Scientist: An arginine on one helix of our target, a Nudix hydrolase domain-containing protein, sits between two acidic side chains of a 67-residue minibinder.

The target sequence is: MPSLERARPPTLIDFVWRMVLRLGYRFARVWWHLRRPRHEGALVAIYVGQSLLLVKSSYRPEWNFPGGSIEPGEAPDAAARRELEEEIGLSSYTLRAVGTVCGSWEGRRDRVHFFELHLDHLPELRLDNREIVAAHLASPEELRDIVLTGAVVDYLGKKLCSQ

The starting binder is: GKEILDKLAKEAIKLFIKLYKLEQKEYKTDNDKDYFKLERKYDKEAEKLVNIVFIYFVYLIYYLKNQ

Structure prediction before any mutation:
């Protein structure tokens, strides 16, 4: 597999949706800074050797680990598995819970549950063409030059919070 | 007035077209380093468009309330 996998070429409708999502994300961030709601998410650090799998969302500049919001009543590990399938098409993996990171990177009061998955090689990914536009298996050297979400930065810096 | 709204709309359309062209170029590149360079440029220009759209609606609301 190449180290960088791009989503399929966007149709005009895909491009419009990507712009709608970016605008929606901006308005959401304004609301989050004003109301400071509580939020829980789950992210999966997928290792292939020393490299980490990153995904690029269409609506923000930061690269992230695969994952997303934990839905009401949903266990964090269930959310992580659901998000892996939805975002990159991976299923049937056992994830190891490794702790949480807390912060307010986007205005919300976030608690992010981190999971780890170690693979010998990266299988073929299936990316959404509207929300996830690229995936990259980043070496440790490359990670220093990539703009990462705050939660991922704190994970890499071993900044765990009390649960 | 309406002149400011017209200027904002014209700039937004200009950026929308620029972003579409950038995205097409981004898809065509074979080089990872060039991809990251184009992606950063795309994100920067996309933020400008979002800013203009946001300002447009804030001013439109103010204008309509002060008729």
């Amino acid at each position: 597999m190449p180290s960088l996998e791009r989503a399929r070429p966007p149709t005009l409708i895909d491009f419009v949706w990507r712009m709608v999502l970016r605008l929606g994300y901006r308005f959401a961030r304004v609301w989050w800074h004003l109301r400071r709601p509580r939020h829980e998410g789950a992210l999966v650090a997928i290792y292939v050797g020393q490299s980490l799998l990153l995904v690029k969302s269409s609506y923000r500049p930061e690269w992230n680990f695969p994952g997303g919001s934990i839905e009401p009543g949903e266990a964090p590990d269930a959310a992580a598995r659901r998000e892996l399938e939805e975002e990159i098409g991976l299923s049937s993996y056992t994830l190891r819970a490794v702790g949480t990171v807390c912060g307010s990177w986007e205005g919300r009061r976030d608690r992010v549950h981190f999971f780890e998955l170690h693979l010998d090689h990266l299988p073929e990914l299936r990316l959404d063409n509207r929300e996830i536009v690229a995936a990259h298996l980043a070496s440790p050297e490359e990670l220093r030059d990539i703009v990462l979400t705050g939660a991922v930065v704190d994970y890499l810096g071993k900044k765990l919070c009390s649960q | 007035g309406k002149e400011i709204l017209d200027k904002l709309a014209k700039e937004a359309i200009k950026l929308f077209i620029k972003l579409y062209k950038l995205e097409q170029k981004e898809y065509k590149t074979d080089n990872d380093k060039d991809y990251f360079k184009l992606e950063r440029k795309y994100d920067k220009e996309a933020e400008k468009l979002v800013n203009i759209v946001f300002i447009y609606f804030v001013y439109l609301i103010y204008y309509l309330k002060n008729q």

What surrounds that arginine?

Colleague: Every structure and outcome here is predicted by a model, and none is measured. The arginine is target R22, which pairs with D43 and E47 on the binder's second helix. That helix stretches from target L4 and W63 to F27, while the first helix covers target F15 and a proline-rich loop.

Scientist: What happens with the binder substitutions D32->S and V50->D?

Colleague: Predicted binding is reduced, and the mutant has no reliable placement. In the starting second helix, D32 touches target L4, and V50 rests against target R22, L23 and R26. A carboxylate may be unwelcome beside that leucine, but either substitution could be responsible.

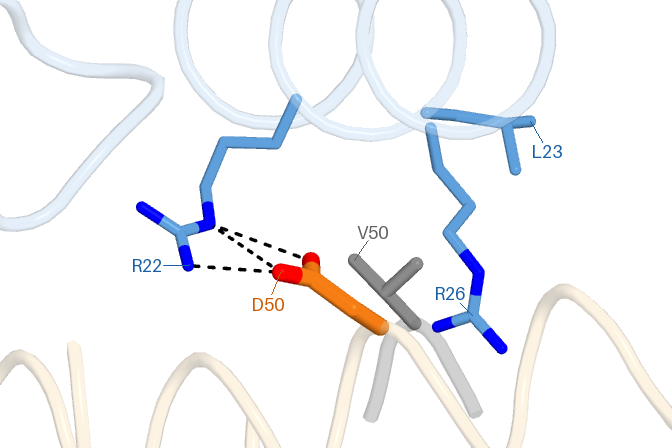
V50->D near target R22, L23 and R26, with the old side chain gray, the new one orange and target residues blue. Here and below, any dashes link polar atoms that lie close in one sampled model; some don't hold up in repeat predictions, and the text doesn't count them.

Scientist: And E39->L, in the same helix?

Colleague: It improves predicted binding and becomes the best design so far. Leucine gives up a salt bridge to target K56 but still lies against it, perhaps suiting the lysine's hydrocarbon stem. Elsewhere, binder Y27 gains a hydrogen bond to the target R8 backbone, and binder D32 a salt bridge to target R6.

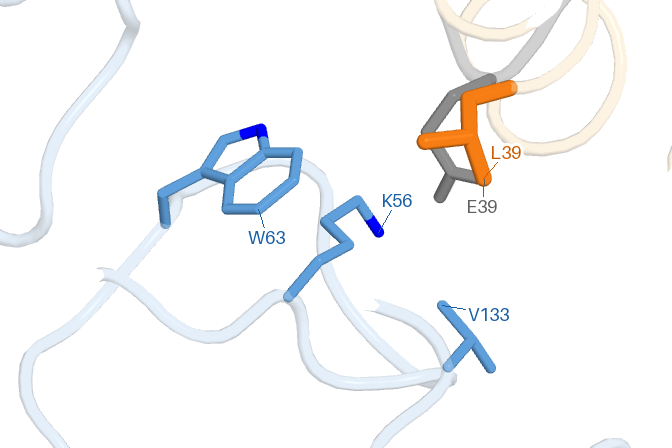
E39->L beside target K56, W63 and V133.

Scientist: What about F16->M with E23->Y, in the first helix?

Colleague: Predicted binding is improved, so both carry forward. Methionine only grazes target F15, where phenylalanine made firm contact. Tyrosine loses the salt bridge to target R18 but keeps the packing and adds hydrogen bonds to target N129 and the T11 backbone. Those bonds may help, though neither substitution is tested alone.

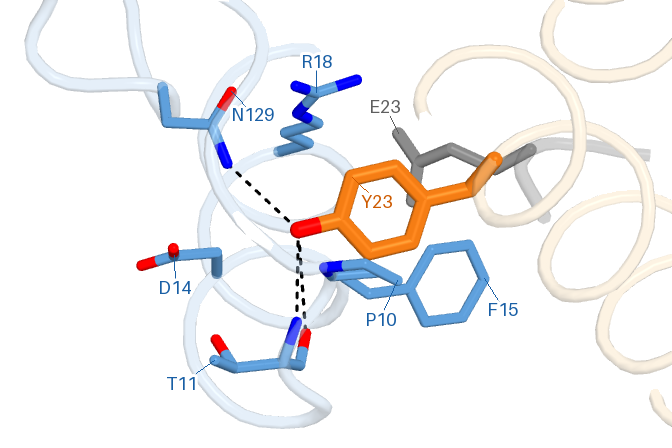
E23->Y among target P10, T11, F15, R18 and N129.

Scientist: How do D43->K and N51->D fare?

Colleague: Predicted binding is greatly reduced, with no dependable bound arrangement. Beforehand, binder D43 bridges target R22 and K56, and binder N51 hydrogen-bonds to target R26. A lysine between two positive side chains would probably be repelled, although the change at 51 may contribute.

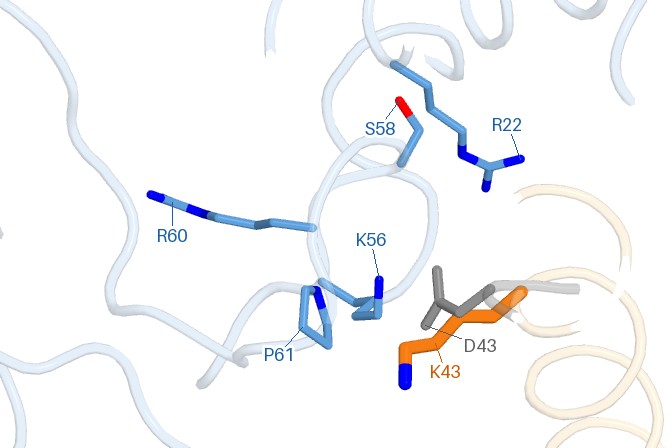
D43->K near target R22, K56, R60 and P61.

Scientist: Suppose the pair is D43->E and F54->W?

Colleague: Predicted binding is essentially unchanged, so neither is kept. Glutamate preserves both salt bridges, suggesting that the site tolerates a longer acid. Tryptophan, farther along the second helix, keeps target F27 and reaches V30, with no net benefit for the pair.

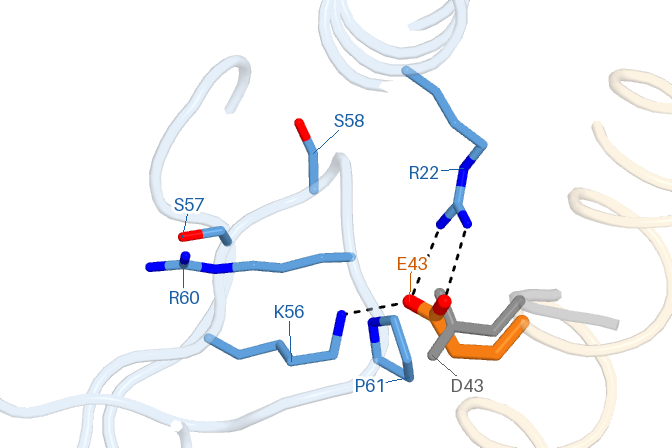
D43->E near target R22, K56 and P61.

Scientist: And D43->Y alone?

Colleague: That sharply reduces predicted binding. Tyrosine lies against target R22, R60 and P61, and its backbone hydrogen-bonds to R22, but both salt bridges disappear. The added surface apparently cannot replace a negative charge here.

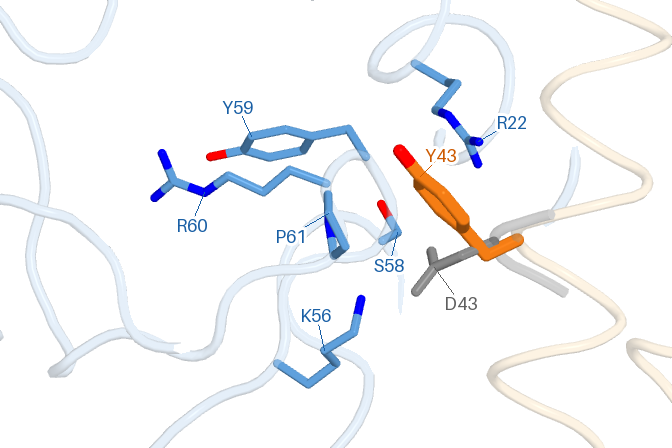
D43->Y beside target R22, K56, R60 and P61.

Scientist: What does Y27->M do at the end of the first helix?

Colleague: Predicted binding is reduced. Tyrosine covers target R8, P9 and P10, whereas methionine retains only the prolines. Aromatic rings stack well on proline, so a flexible chain is probably a poorer match for this loop.

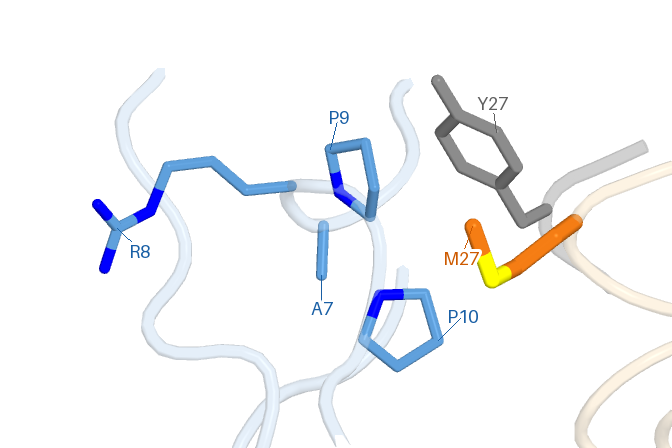
Y27->M against target R8, P9 and P10.

Scientist: How about Y35->W with F36->I, early in the second helix?

Colleague: They leave predicted binding about the same and are not adopted. Tryptophan keeps target L4 and A134 and adds R6, but loses tyrosine's hydrogen bond to the target V133 backbone. Isoleucine retains target L4 while giving up W63 and H136. The gains and losses may cancel.

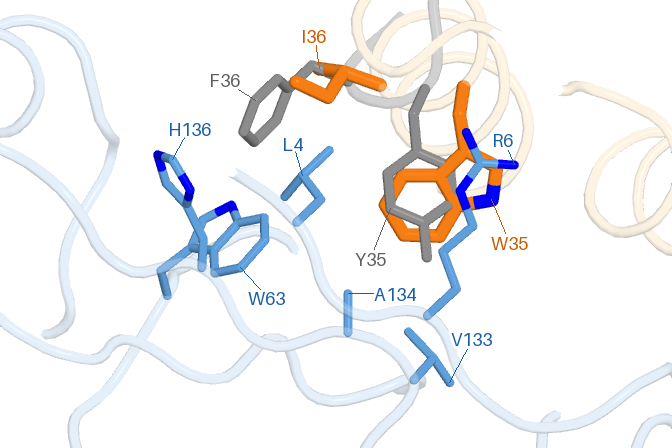
Y35->W and F36->I among target L4, R6, W63, V133, A134 and H136.

Scientist: What comes of Y23->D and V50->S?

Colleague: This mutant has reduced predicted binding. Aspartate forms a salt bridge with target R18 but loses tyrosine's hydrogen bonds and its contact with target F15. Serine keeps target R26 and lets go of R22 and L23. Both side chains are smaller and more polar, so lost packing at either could explain it.

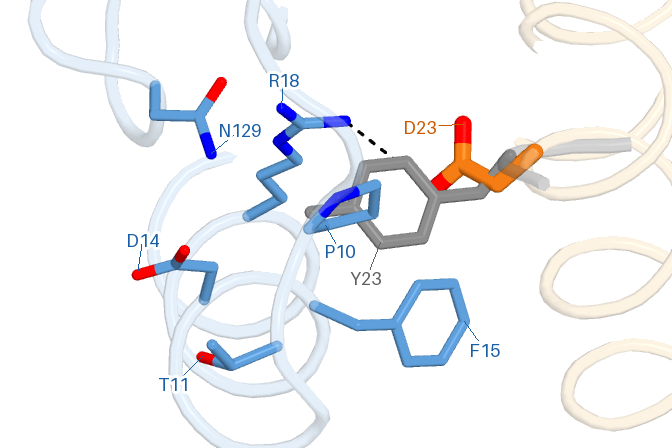
Y23->D near target P10, T11, F15, R18 and N129.

Scientist: And D30->K with F54->V?

Colleague: Predicted binding is improved, making this the best design so far. In the binder's connecting loop, D30 has no consistent partner, while K30 hydrogen-bonds through its backbone to target R6. Valine leaves target F27 and only brushes L23 and R26. The loop may sit better, but the contacts do not settle which substitution helps.

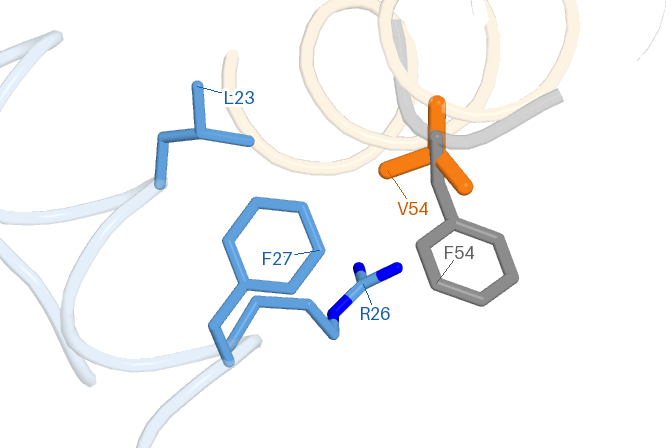
F54->V near target L23, R26 and F27.

Scientist: What about K30->R together with D43->W?

Colleague: There is a large reduction in predicted binding. Arginine loses the backbone bond to target R6. Tryptophan spreads over target R22, Y59, R60 and P61 but forfeits both salt bridges. The resemblance to the lone tyrosine substitution makes the missing acid the likelier cause.

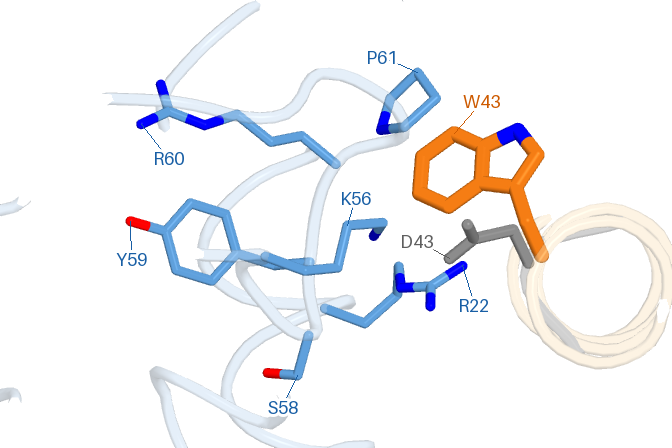
D43->W among target R22, K56, Y59, R60 and P61.

Scientist: How does the mutant with Q24->H and D32->G compare?

Colleague: Its predicted binding is reduced. Histidine, in the first helix, makes fuller contact with target P10, but glycine loses the salt bridge to target R6 and most contact with L4. Binder T29 and K30 also lose their backbone bonds to that arginine. Glycine may loosen the start of the second helix and the adjoining loop.

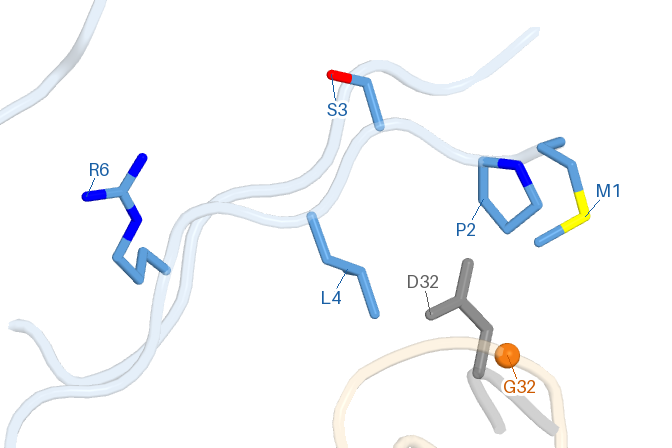
D32->G beside target S3, L4 and R6.

Scientist: And Y23->E with D32->V?

Colleague: Together they improve predicted binding, and both are kept. Glutamate trades tyrosine's hydrogen bonds for the original salt bridge to target R18, while binder Q24 gains a bond to the target P10 backbone. Valine gives up the salt bridge to target R6 but touches both L4 and H136. A nonpolar side chain may suit that patch, though the pairing leaves the better residue at binder position 23 undecided.

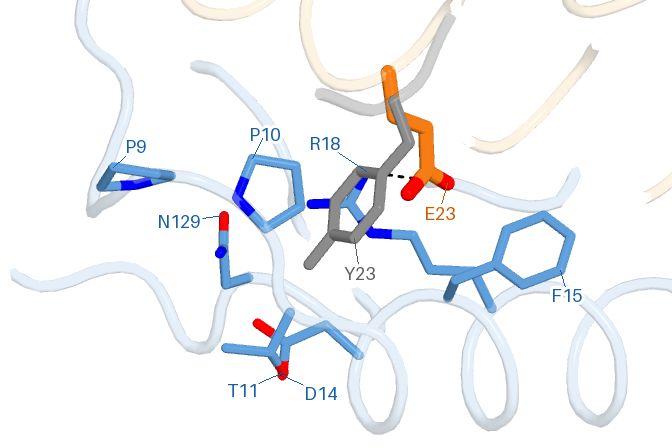
Y23->E among target P10, T11, F15, R18 and N129.

Scientist: What follows from Y20->Q and A46->Q?

Colleague: Predicted binding is strongly reduced, and the binder cannot be placed with confidence. Beforehand, Y20 on its first helix covers target L12 and F15, and A46 on its second sits against target R22. Glutamine could remove hydrophobic cover at the first site, crowd the second, or both.

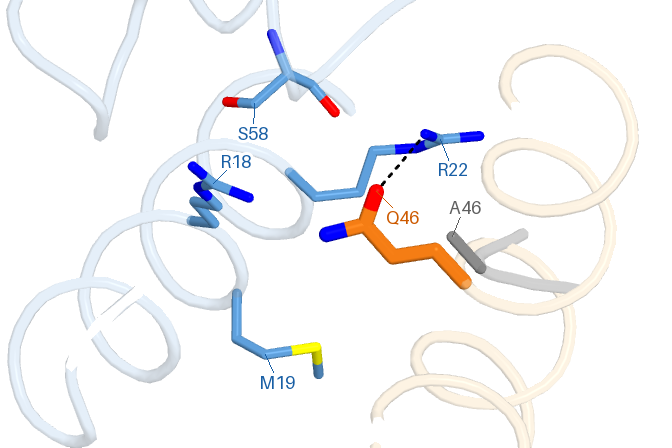
A46->Q near target R18, M19, R22 and S58.

Scientist: How about Y42->I and E47->L, both in the second helix?

Colleague: Predicted binding is roughly unchanged, so the best design so far stands. Isoleucine loses contact with target M19, and leucine loses salt bridges to target R22 and R26. New bridges from binder E23 to target R22 and from binder E26 to target R18 may compensate.

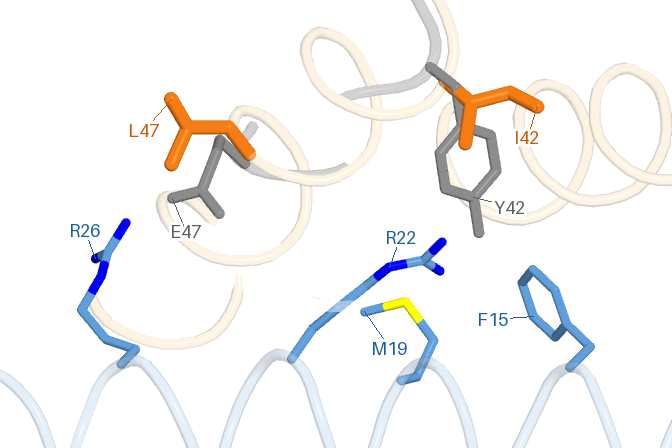
Y42->I and E47->L near target F15, M19, R22 and R26.

Scientist: And F36->Y with L39->F?

Colleague: They reduce predicted binding by a wide margin. Tyrosine keeps target W63 and I146, while phenylalanine keeps target K56 and W63 and adds A134. These contacts do not explain the drop. Crowding or a poorly accommodated hydroxyl is possible.

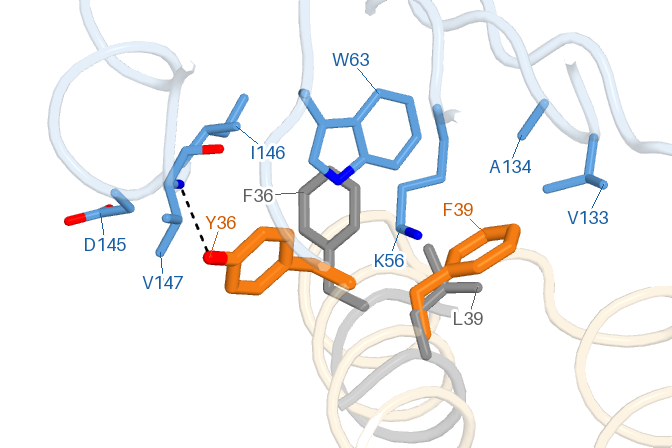
F36->Y and L39->F among target K56, W63, A134 and I146.

Scientist: Which design is best overall?

Colleague: The one carrying F16->M, D30->K, D32->V, E39->L and F54->V, with glutamate back at position 23. Its predicted binding is greatly improved over the start, and its interface is modelled with confidence.

Its sequence is: GKEILDKLAKEAIKLMIKLYKLEQKEYKTKNVKDYFKLLRKYDKEAEKLVNIVVIYFVYLIYYLKNQ

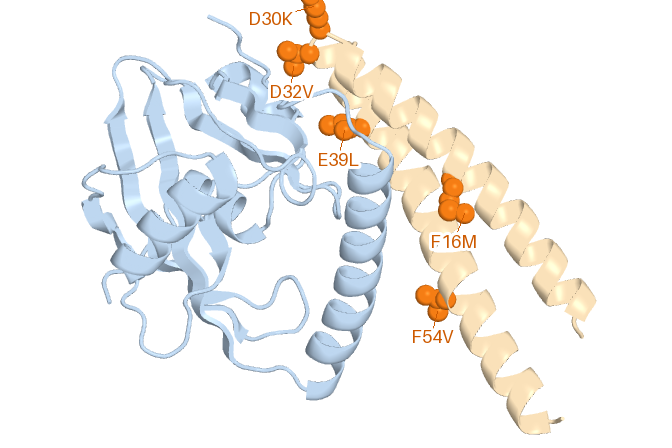
The whole final complex, with the target pale blue, the binder pale orange and side chains that differ from the start as orange spheres.

Scientist: So what does this target want from a binder?

Colleague: The predictions most clearly favor an acid, aspartate or glutamate, at binder position 43, between target R22 and K56. Single substitutions also favor leucine over glutamate at 39 and tyrosine over methionine at 27, against the target's prolines. Salt bridges therefore seem unequal in value: those from binder positions 39 and 47 can be spared, while every mutant lacking the acid at 43 fares far worse.

Paired substitutions give more tentative support to binder tyrosine at 20 over target L12 and F15, valine at 32 and 50, and a small residue at 46. Position 23 accommodates glutamate or tyrosine, and 54 need not be aromatic. The predictions argue against lysine or aromatic rings at 43 and, with less certainty about the cause, against glycine or serine at 32, small polar residues at 50, and enlarging 36 and 39 together.